# Designing a minibinder for a GINS family protein

The target is a DNA replication complex GINS family protein from Candidatus Micrarchaeota.

Target sequence: MADALPPETKLEIYRLVLQRYKDLINEKEALTISEIRQKVSPYNDLVRKIRDEITKDMVPYNSKTQFFDAAQRAISHVREIRTCEFAFSFWMSFEEIERLKIATAMDKAILLAALLRSLESEDVRVVVTSRGRPYVRFSTEERRYLFVPESGSLLVGEDALEVFSNDNVSYSFSDLMYENHEEQ

Starting binder, the first lead: SMADLHDQALQITREHAGESKGELIIRIVDFVDEKSRALSPEDGRILMNMSLAVLQKALRKRGEDLFD

Predicted starting complex, target first:
Amino acid sequence: MADALPPETKLEIYRLVLQRYKDLINEKEALTISEIRQKVSPYNDLVRKIRDEITKDMVPYNSKTQFFDAAQRAISHVREIRTCEFAFSFWMSFEEIERLKIATAMDKAILLAALLRSLESEDVRVVVTSRGRPYVRFSTEERRYLFVPESGSLLVGEDALEVFSNDNVSYSFSDLMYENHEEQ
Amino acid sequence: SMADLHDQALQITREHAGESKGELIIRIVDFVDEKSRALSPEDGRILMNMSLAVLQKALRKRGEDLFD
């Protein structure tokens, strides 16, 4: 399309296009607290479909006895999604994530949180640090877990606590709550 | 697949690591423009944003920034 243009002219055009694209995306993708919470959407049709597949041999599903096994299946599902980064703020829909099998760490965290909510977890949260790193925190009766979207690691105890030793929690959320940790 | 396209963007920045920032910008944008013709508009935007992140990361390793 621009093959006939001198490289210097082509570059100038591309720089202008990229700057305008950055400005437009940053403006459009800014979310309110309510919109961020709504991203964790356990009632989404695709989340329900994945949840039903995960629990198809657990009918009727009993979260008191089956939650951790089901959660590990949800984690396995999310581990299959390749982690990428975006240059600009951009929120993938769950349909895009599932079709493309690639997503940012934040989008993977949101999907897992929605799946765990659909598995009846009420304490799951996406946890975001001051450096902008997302994690998924959830509990069983026995312990608290921290999922690392980029690596697929599931951490417990001191390993989970060490994640925050040099990178404090900034905020956390699910469809049920939003908490700002910085003013404390 | 989108994963294959991600790998191709990574390979462009590796194979052309000695080129100027401007040359790399041209290569990445041309790559996305070419591949986006076979994609929906939505998938093309995802490819662009992802490929620019690949480029930005490569530039920052050499002390540069995409927008400077």

All structures and outcomes here are computed predictions, not laboratory measurements.

## 1. Gly22Thr + Phe67Tyr

Problem: What does Gly22Thr + Phe67Tyr do in the binder's second helix and tail?

Solution: The pair is predicted to be tolerated, and the lead stays. Thr22 gains contact with target Leu11, while binder Ile26 loses it. Tyr67 keeps phenylalanine's contacts with target Lys22 and Phe88, though not Leu18.

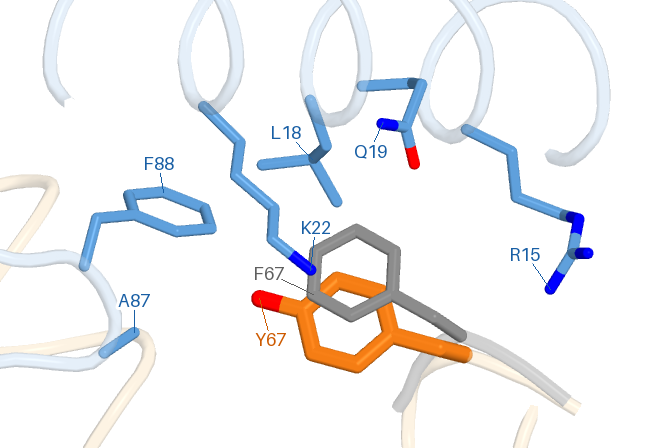
Phe67Tyr, with the old side chain in gray, the new in orange, and target residues including Leu18, Lys22 and Phe88 in blue. Throughout, dashed lines are the polar contacts of just the one model drawn; the text goes by what most predictions agree on, which may be fewer bonds.

## 2. Ala3Glu

Problem: How does Ala3Glu, in the first helix, fare?

Solution: It ranks about level and is not kept. Glutamate adds packing against target Arg82, but the existing hydrogen bond uses the backbone, which either residue can supply.

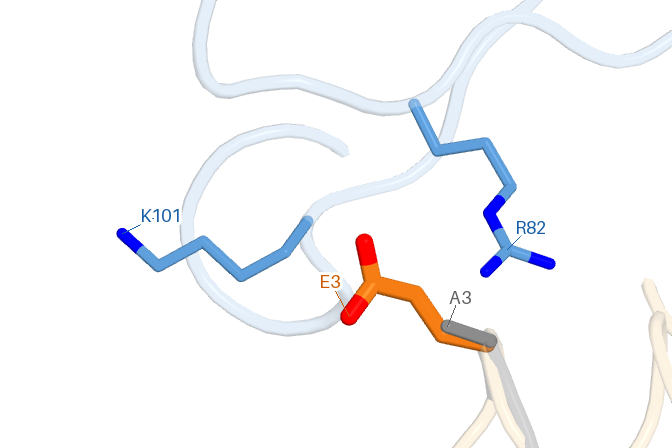
Ala3Glu beside target Arg82 and Lys101.

## 3. Asp30Ser

Problem: What follows from Asp30Ser in the second helix?

Solution: Predicted affinity is essentially unchanged, so the lead stands. Serine gives up a salt bridge to target Lys10 and a hydrogen bond to Tyr14. These may be worth little because water competes for such polar groups.

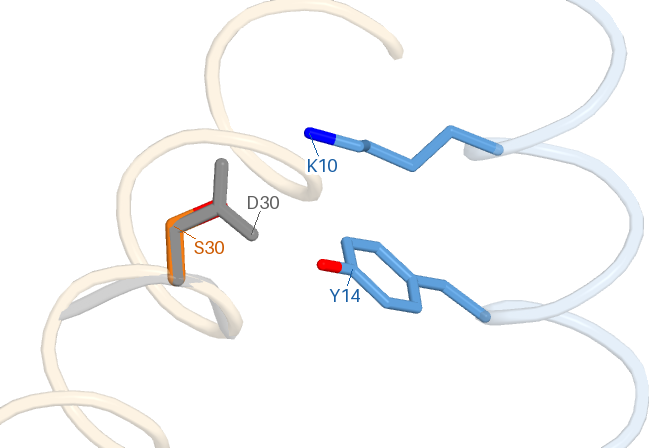
Asp30Ser with target Lys10 and Tyr14.

## 4. Leu52Asn

Problem: What is the effect of Leu52Asn in the third helix?

Solution: It is predicted to be severely damaging and is dropped. Leucine lies against target Leu18 and Phe88, a greasy surface that probably suits a polar amide poorly. The variant cannot be placed reliably, so its contacts are unknown.

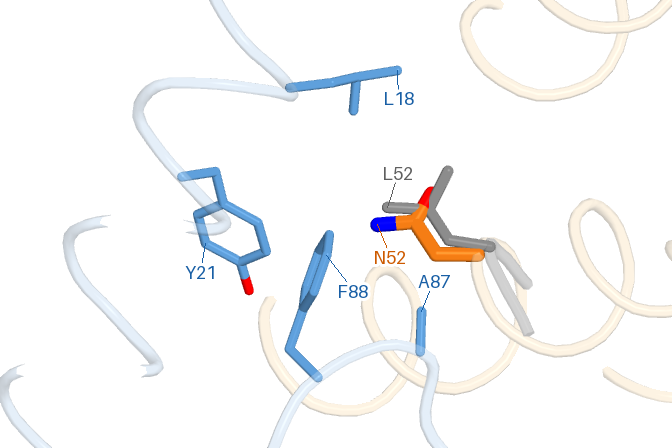
Leu52Asn overlaid on the lead's pose, near target Leu18, Tyr21 and Phe88.

## 5. Arg37Ile + Phe67Gln

Problem: How does Arg37Ile + Phe67Gln, in the second helix and tail, compare?

Solution: It ranks far worse and is discarded. No dependable binding arrangement emerges. In the current lead, Arg37 has no consistent target contact, whereas Phe67 meets target Leu18, Lys22 and Phe88. Losing the ring is a plausible cause, but the changes are not separated.

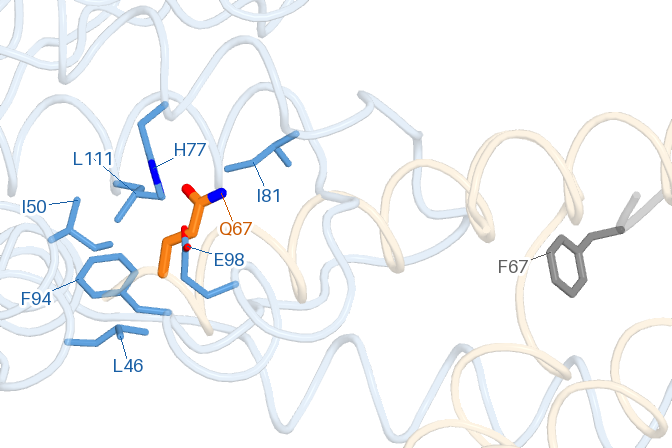
Phe67Gln overlaid on the lead's pose, with target residues including Leu46, Ile50 and Phe94.

## 6. Met2Val + Leu66Tyr

Problem: What happens with Met2Val + Leu66Tyr, at opposite ends of the binder?

Solution: The pair is predicted to weaken binding greatly and is set aside. Methionine spans target Leu100 and Ile102, but the shorter valine reaches only Leu100. Position 66 goes from grazing target Arg15 to grazing Ala87. Lost hydrophobic coverage may contribute, though either change could be responsible.

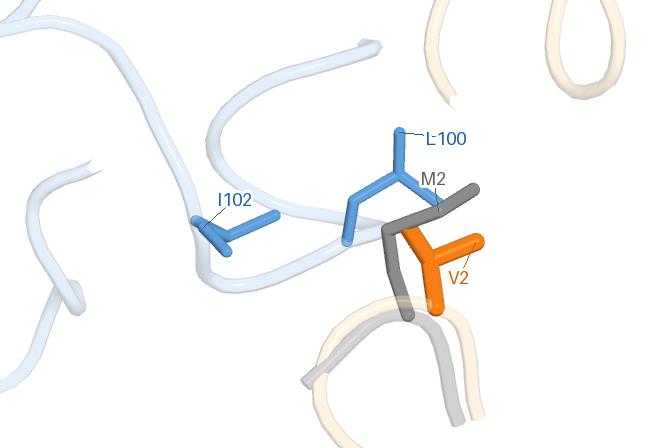
Met2Val with target Leu100 and Ile102.

## 7. Met50Val

Problem: Does Met50Val, in the third helix, make a difference?

Solution: It is predicted to be tolerated, leaving the lead unchanged. Valine retains target Cys84 and Phe86 but misses Ile102, and binder Asn49 stops packing against target Phe88. A smaller hydrophobic residue seems sufficient here.

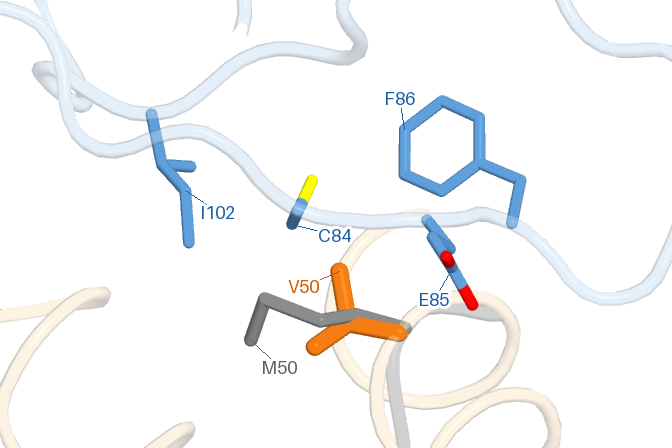
Met50Val with target Cys84, Phe86 and Ile102.

## 8. Ala53Gly

Problem: What comes of Ala53Gly in the third helix?

Solution: Predicted affinity is higher, and this variant becomes the current lead. Alanine presses on the target's Glu85–Ala87 loop segment, which glycine only brushes. Binder Asn49 trades hydrogen bonds to the backbone of target Ala87 and Phe88 for one to Tyr21 and contact with Phe90, while binder Ile46 loses target Phe86. Glycine usually destabilizes helices, but removing the methyl may let this one settle better against the loop.

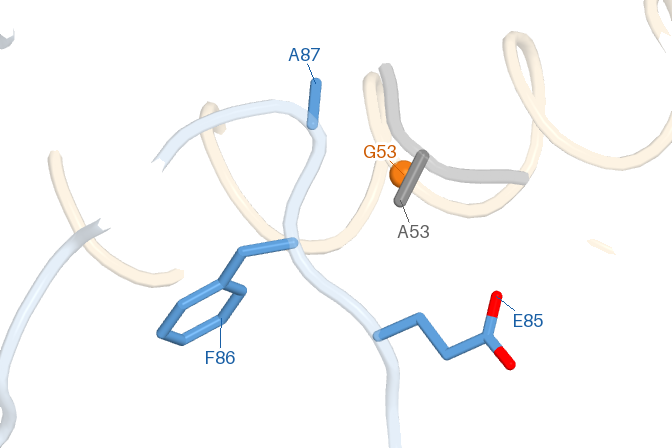
Ala53Gly beside target Glu85, Phe86 and Ala87.

## 9. Gln56Met

Problem: How does Gln56Met fare, further along that helix?

Solution: The ranking hardly moves, and the change is not kept. Methionine reaches target Ala87, where glutamine has no lasting contact, but binder Lys57 loses its salt bridge to target Glu85. The effects may cancel, or both may be minor.

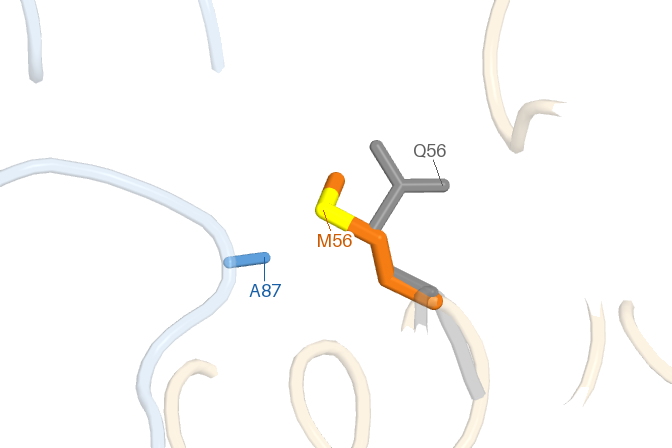
Gln56Met near target Ala87.

## 10. Phe67Ala

Problem: What does Phe67Ala do in the tail?

Solution: This variant is predicted to bind more weakly, so the lead stays. Alanine loses the ring's contacts with target Leu18, Lys22 and Phe88, and binder Leu52 also parts from Phe88. Binder Asn49 regains its earlier hydrogen bonds, evidently without compensating. The ring probably completes a hydrophobic cluster with Leu52.

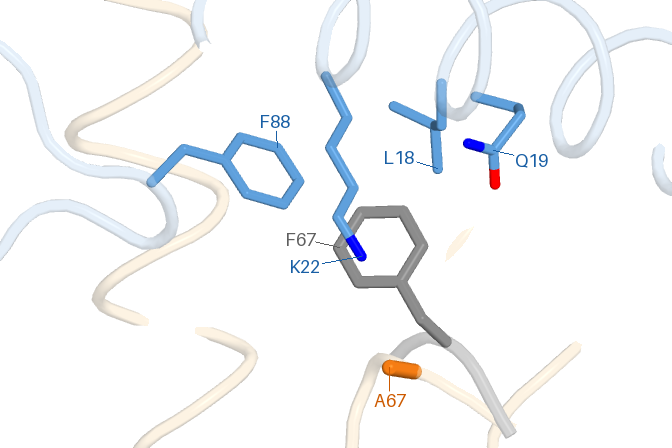
Phe67Ala with target Leu18, Lys22 and Phe88.

## 11. His6Phe + Arg45Tyr

Problem: What results from His6Phe + Arg45Tyr, in the first and third helices?

Solution: The pair is predicted to be advantageous and becomes the current lead. Phe6 loses histidine's hydrogen bond to target Arg82 but still lies against Arg82, Cys84 and Ile102. Arg45 only skims target Tyr21, whereas Tyr45 rests on target Ile25 and Phe90. Covering that nonpolar patch could explain the gain, though neither change is tested alone.

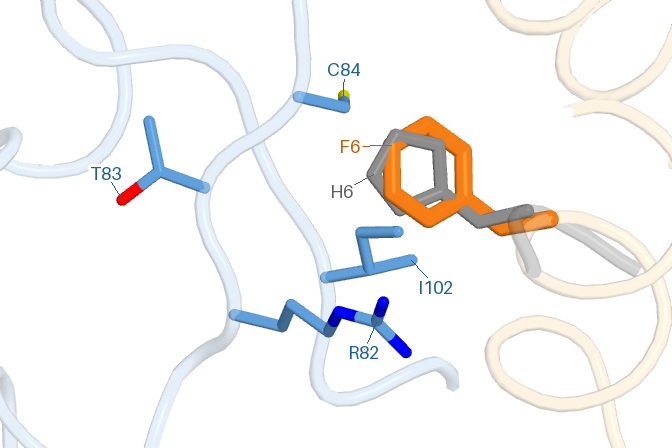
His6Phe with target Arg82, Cys84 and Ile102.

## 12. Asn49Asp + Phe67Leu

Problem: How does Asn49Asp + Phe67Leu, in the third helix and tail, compare?

Solution: Predicted affinity is much lower, and neither change is kept. Asp49 preserves asparagine's contacts with the target's Phe86–Phe88 segment and adds a hydrogen bond to Tyr21, but putting a charge among aromatic rings may be costly. Leu67 keeps target Lys22 and Phe88 and adds Leu18 and Gln19. However, binder Leu52 loses target Phe88, and binder Tyr45 loses target Phe90.

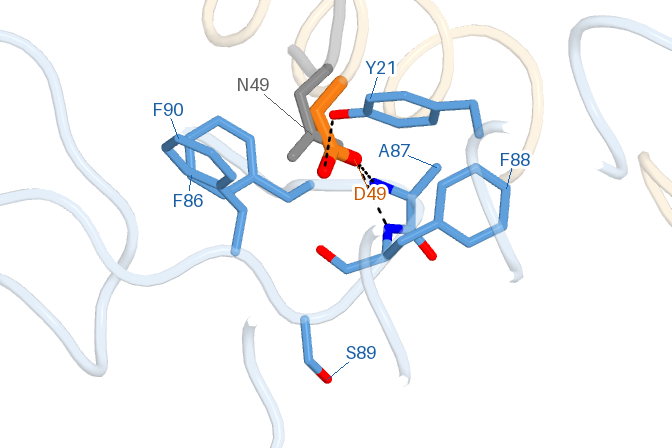
Asn49Asp with target Tyr21, Phe86, Ala87 and Phe88.

## 13. Tyr45Arg + Lys57Asn

Problem: What is the effect of Tyr45Arg + Lys57Asn, both in the third helix?

Solution: The variant ranks far worse and is dropped. Arg45 retains target Phe90 but loses Ile25. Asn57 hydrogen-bonds to target Glu85, which lysine only grazes in this lead, but removes a positive charge near that acid. The result fits a preference for tyrosine at 45 without isolating it.

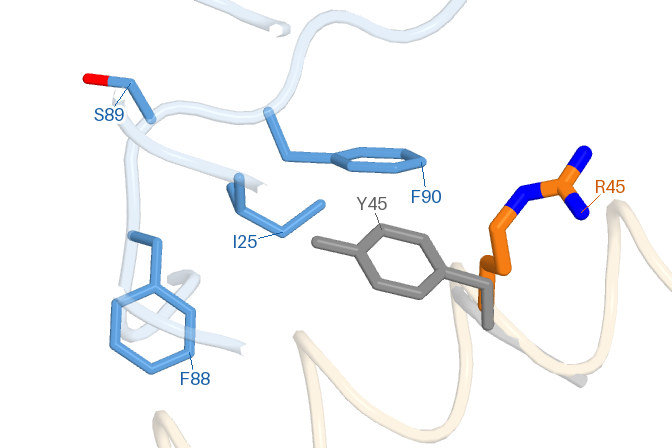
Tyr45Arg with target Ile25, Phe88 and Phe90.

## 14. Ile46Phe

Problem: What follows from Ile46Phe in the third helix?

Solution: It is predicted to weaken binding sharply, and the lead stands. Isoleucine sits among target Phe86, Phe90, Glu96 and Leu100. Phenylalanine keeps the last three but exchanges Phe86 for Met92. Both side chains are hydrophobic, so the ring's size or shape is the likely difficulty.

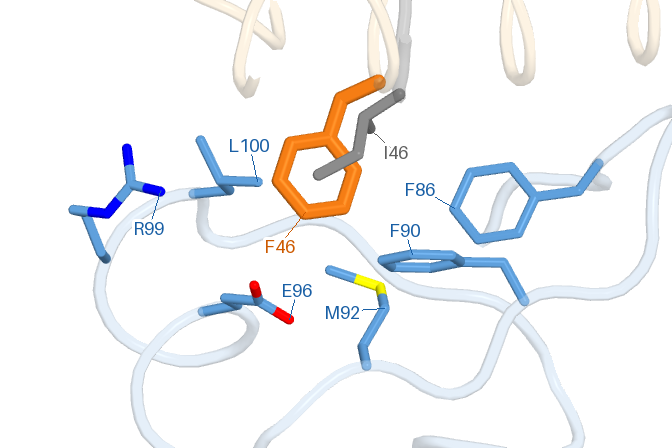
Ile46Phe with target Phe86, Phe90, Met92 and Leu100.

## 15. Met48Leu + Leu52Met

Problem: What does Met48Leu + Leu52Met do, one helical turn apart?

Solution: The swap ranks worse and is not adopted. Position 48 touches target Tyr21 either way. Met52 keeps target Leu18 but loses Phe88, suggesting that leucine's branched shape fits better, although Met48Leu may share the cost.

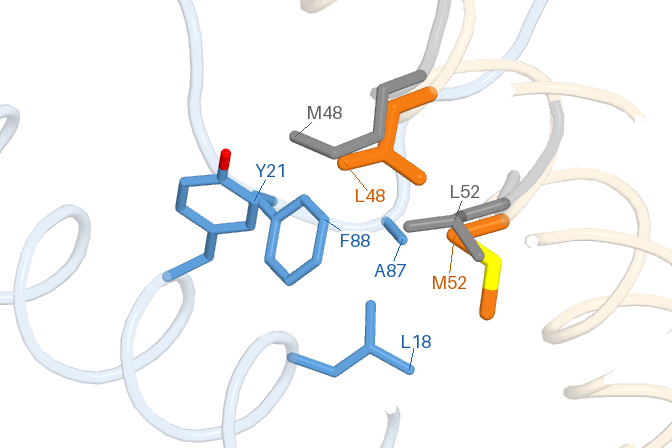
Met48Leu + Leu52Met with target Leu18, Tyr21 and Phe88.

## 16. Asp43Glu + Phe67Leu

Problem: How does Asp43Glu + Phe67Leu fare, in the third helix and tail?

Solution: This variant is predicted to bind much more weakly and is discarded. Glu43 keeps the salt bridge to target Arg99 and adds contact with Leu100. Leu67 still meets target Lys22 and Phe88, yet binder Leu52 again loses Phe88. That recurring loss casts suspicion on Phe67Leu, though it is never tested alone.

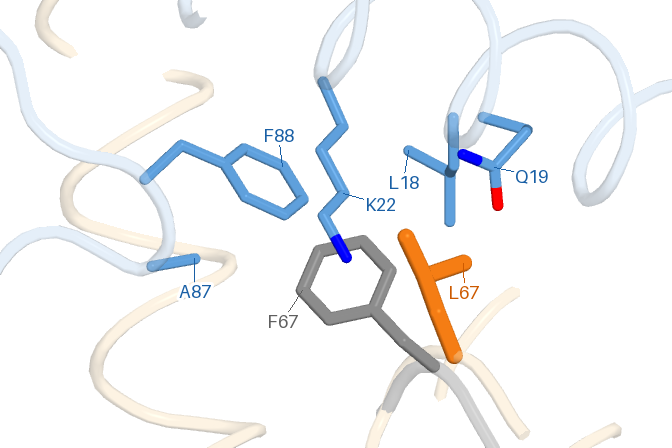
Phe67Leu with target Leu18, Lys22 and Phe88.

## 17. Phe6Leu + Val29Leu

Problem: What comes of Phe6Leu + Val29Leu, in the first and second helices?

Solution: The pair is predicted to strengthen binding and becomes the current lead. Leu6 keeps target Arg82 but gives up Cys84 and Ile102. Leu29 extends valine's contact with target Tyr14 to Leu18, which binder Ile25 now also reaches. Fuller packing around Leu18 is a plausible reason, but the credit cannot be divided.

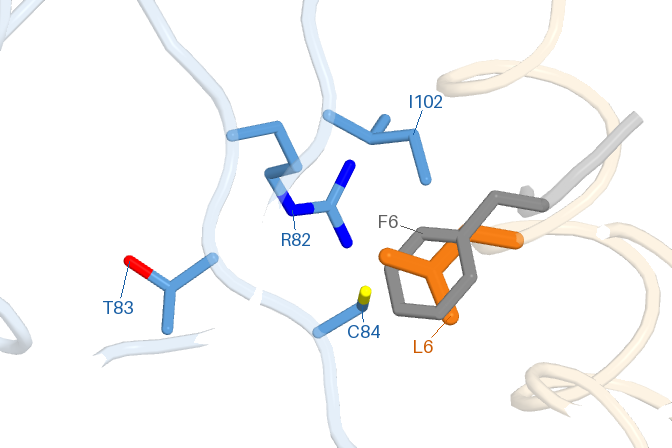
Phe6Leu with target Arg82, Cys84 and Ile102.

## The final design

The best design is the last lead, which carries His6Leu + Val29Leu + Arg45Tyr + Ala53Gly. It ranks far better than the start, and its interface is predicted with confidence.

Final sequence: SMADLLDQALQITREHAGESKGELIIRILDFVDEKSRALSPEDGYILMNMSLGVLQKALRKRGEDLFD

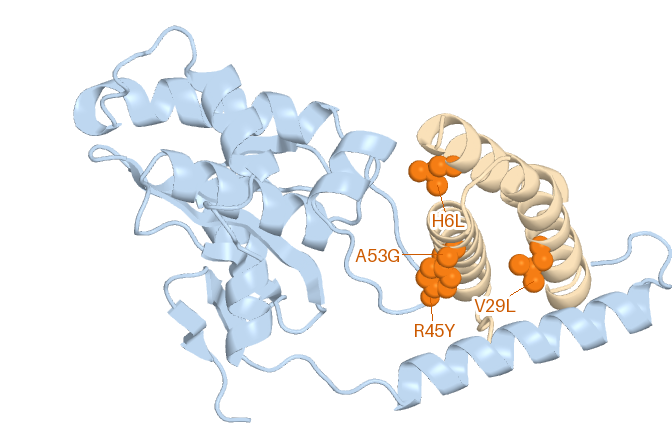
The final complex, with the target in pale blue, the binder in pale orange, and side chains that differ from the start as orange spheres.

## What this target wants

The predictions favor well-fitted hydrophobic side chains around the target's Phe86–Phe90 loop and the helix bearing Tyr14 and Leu18. The clearest preferences, each supported by a single change, are binder Ile46 against target Phe86 and Phe90, Leu52 against Leu18 and Phe88, an aromatic ring at 67 beside Lys22 and Phe88, and glycine at 53 next to the loop.

Paired changes suggest, less firmly, binder Tyr45 over target Phe90, Leu29 against Tyr14 and Leu18, Leu6 beside Arg82, Met2 across Leu100 and Ile102, and neutral Asn49 bonding to the loop's backbone.

The binder's Asp30 salt bridge appears dispensable, position 50 accepts valine, and added contacts at 3 or 56 bring no predicted gain. Its salt bridges from Asp7 to target Arg82 and from Asp43 to target Arg99 are present in the final model, but their worth is untested.

The predictions argue against a polar residue at binder position 52, a bulky ring at 46 and a nonaromatic residue at 67, and more tentatively against a charge at 49 or a shorter side chain at 2.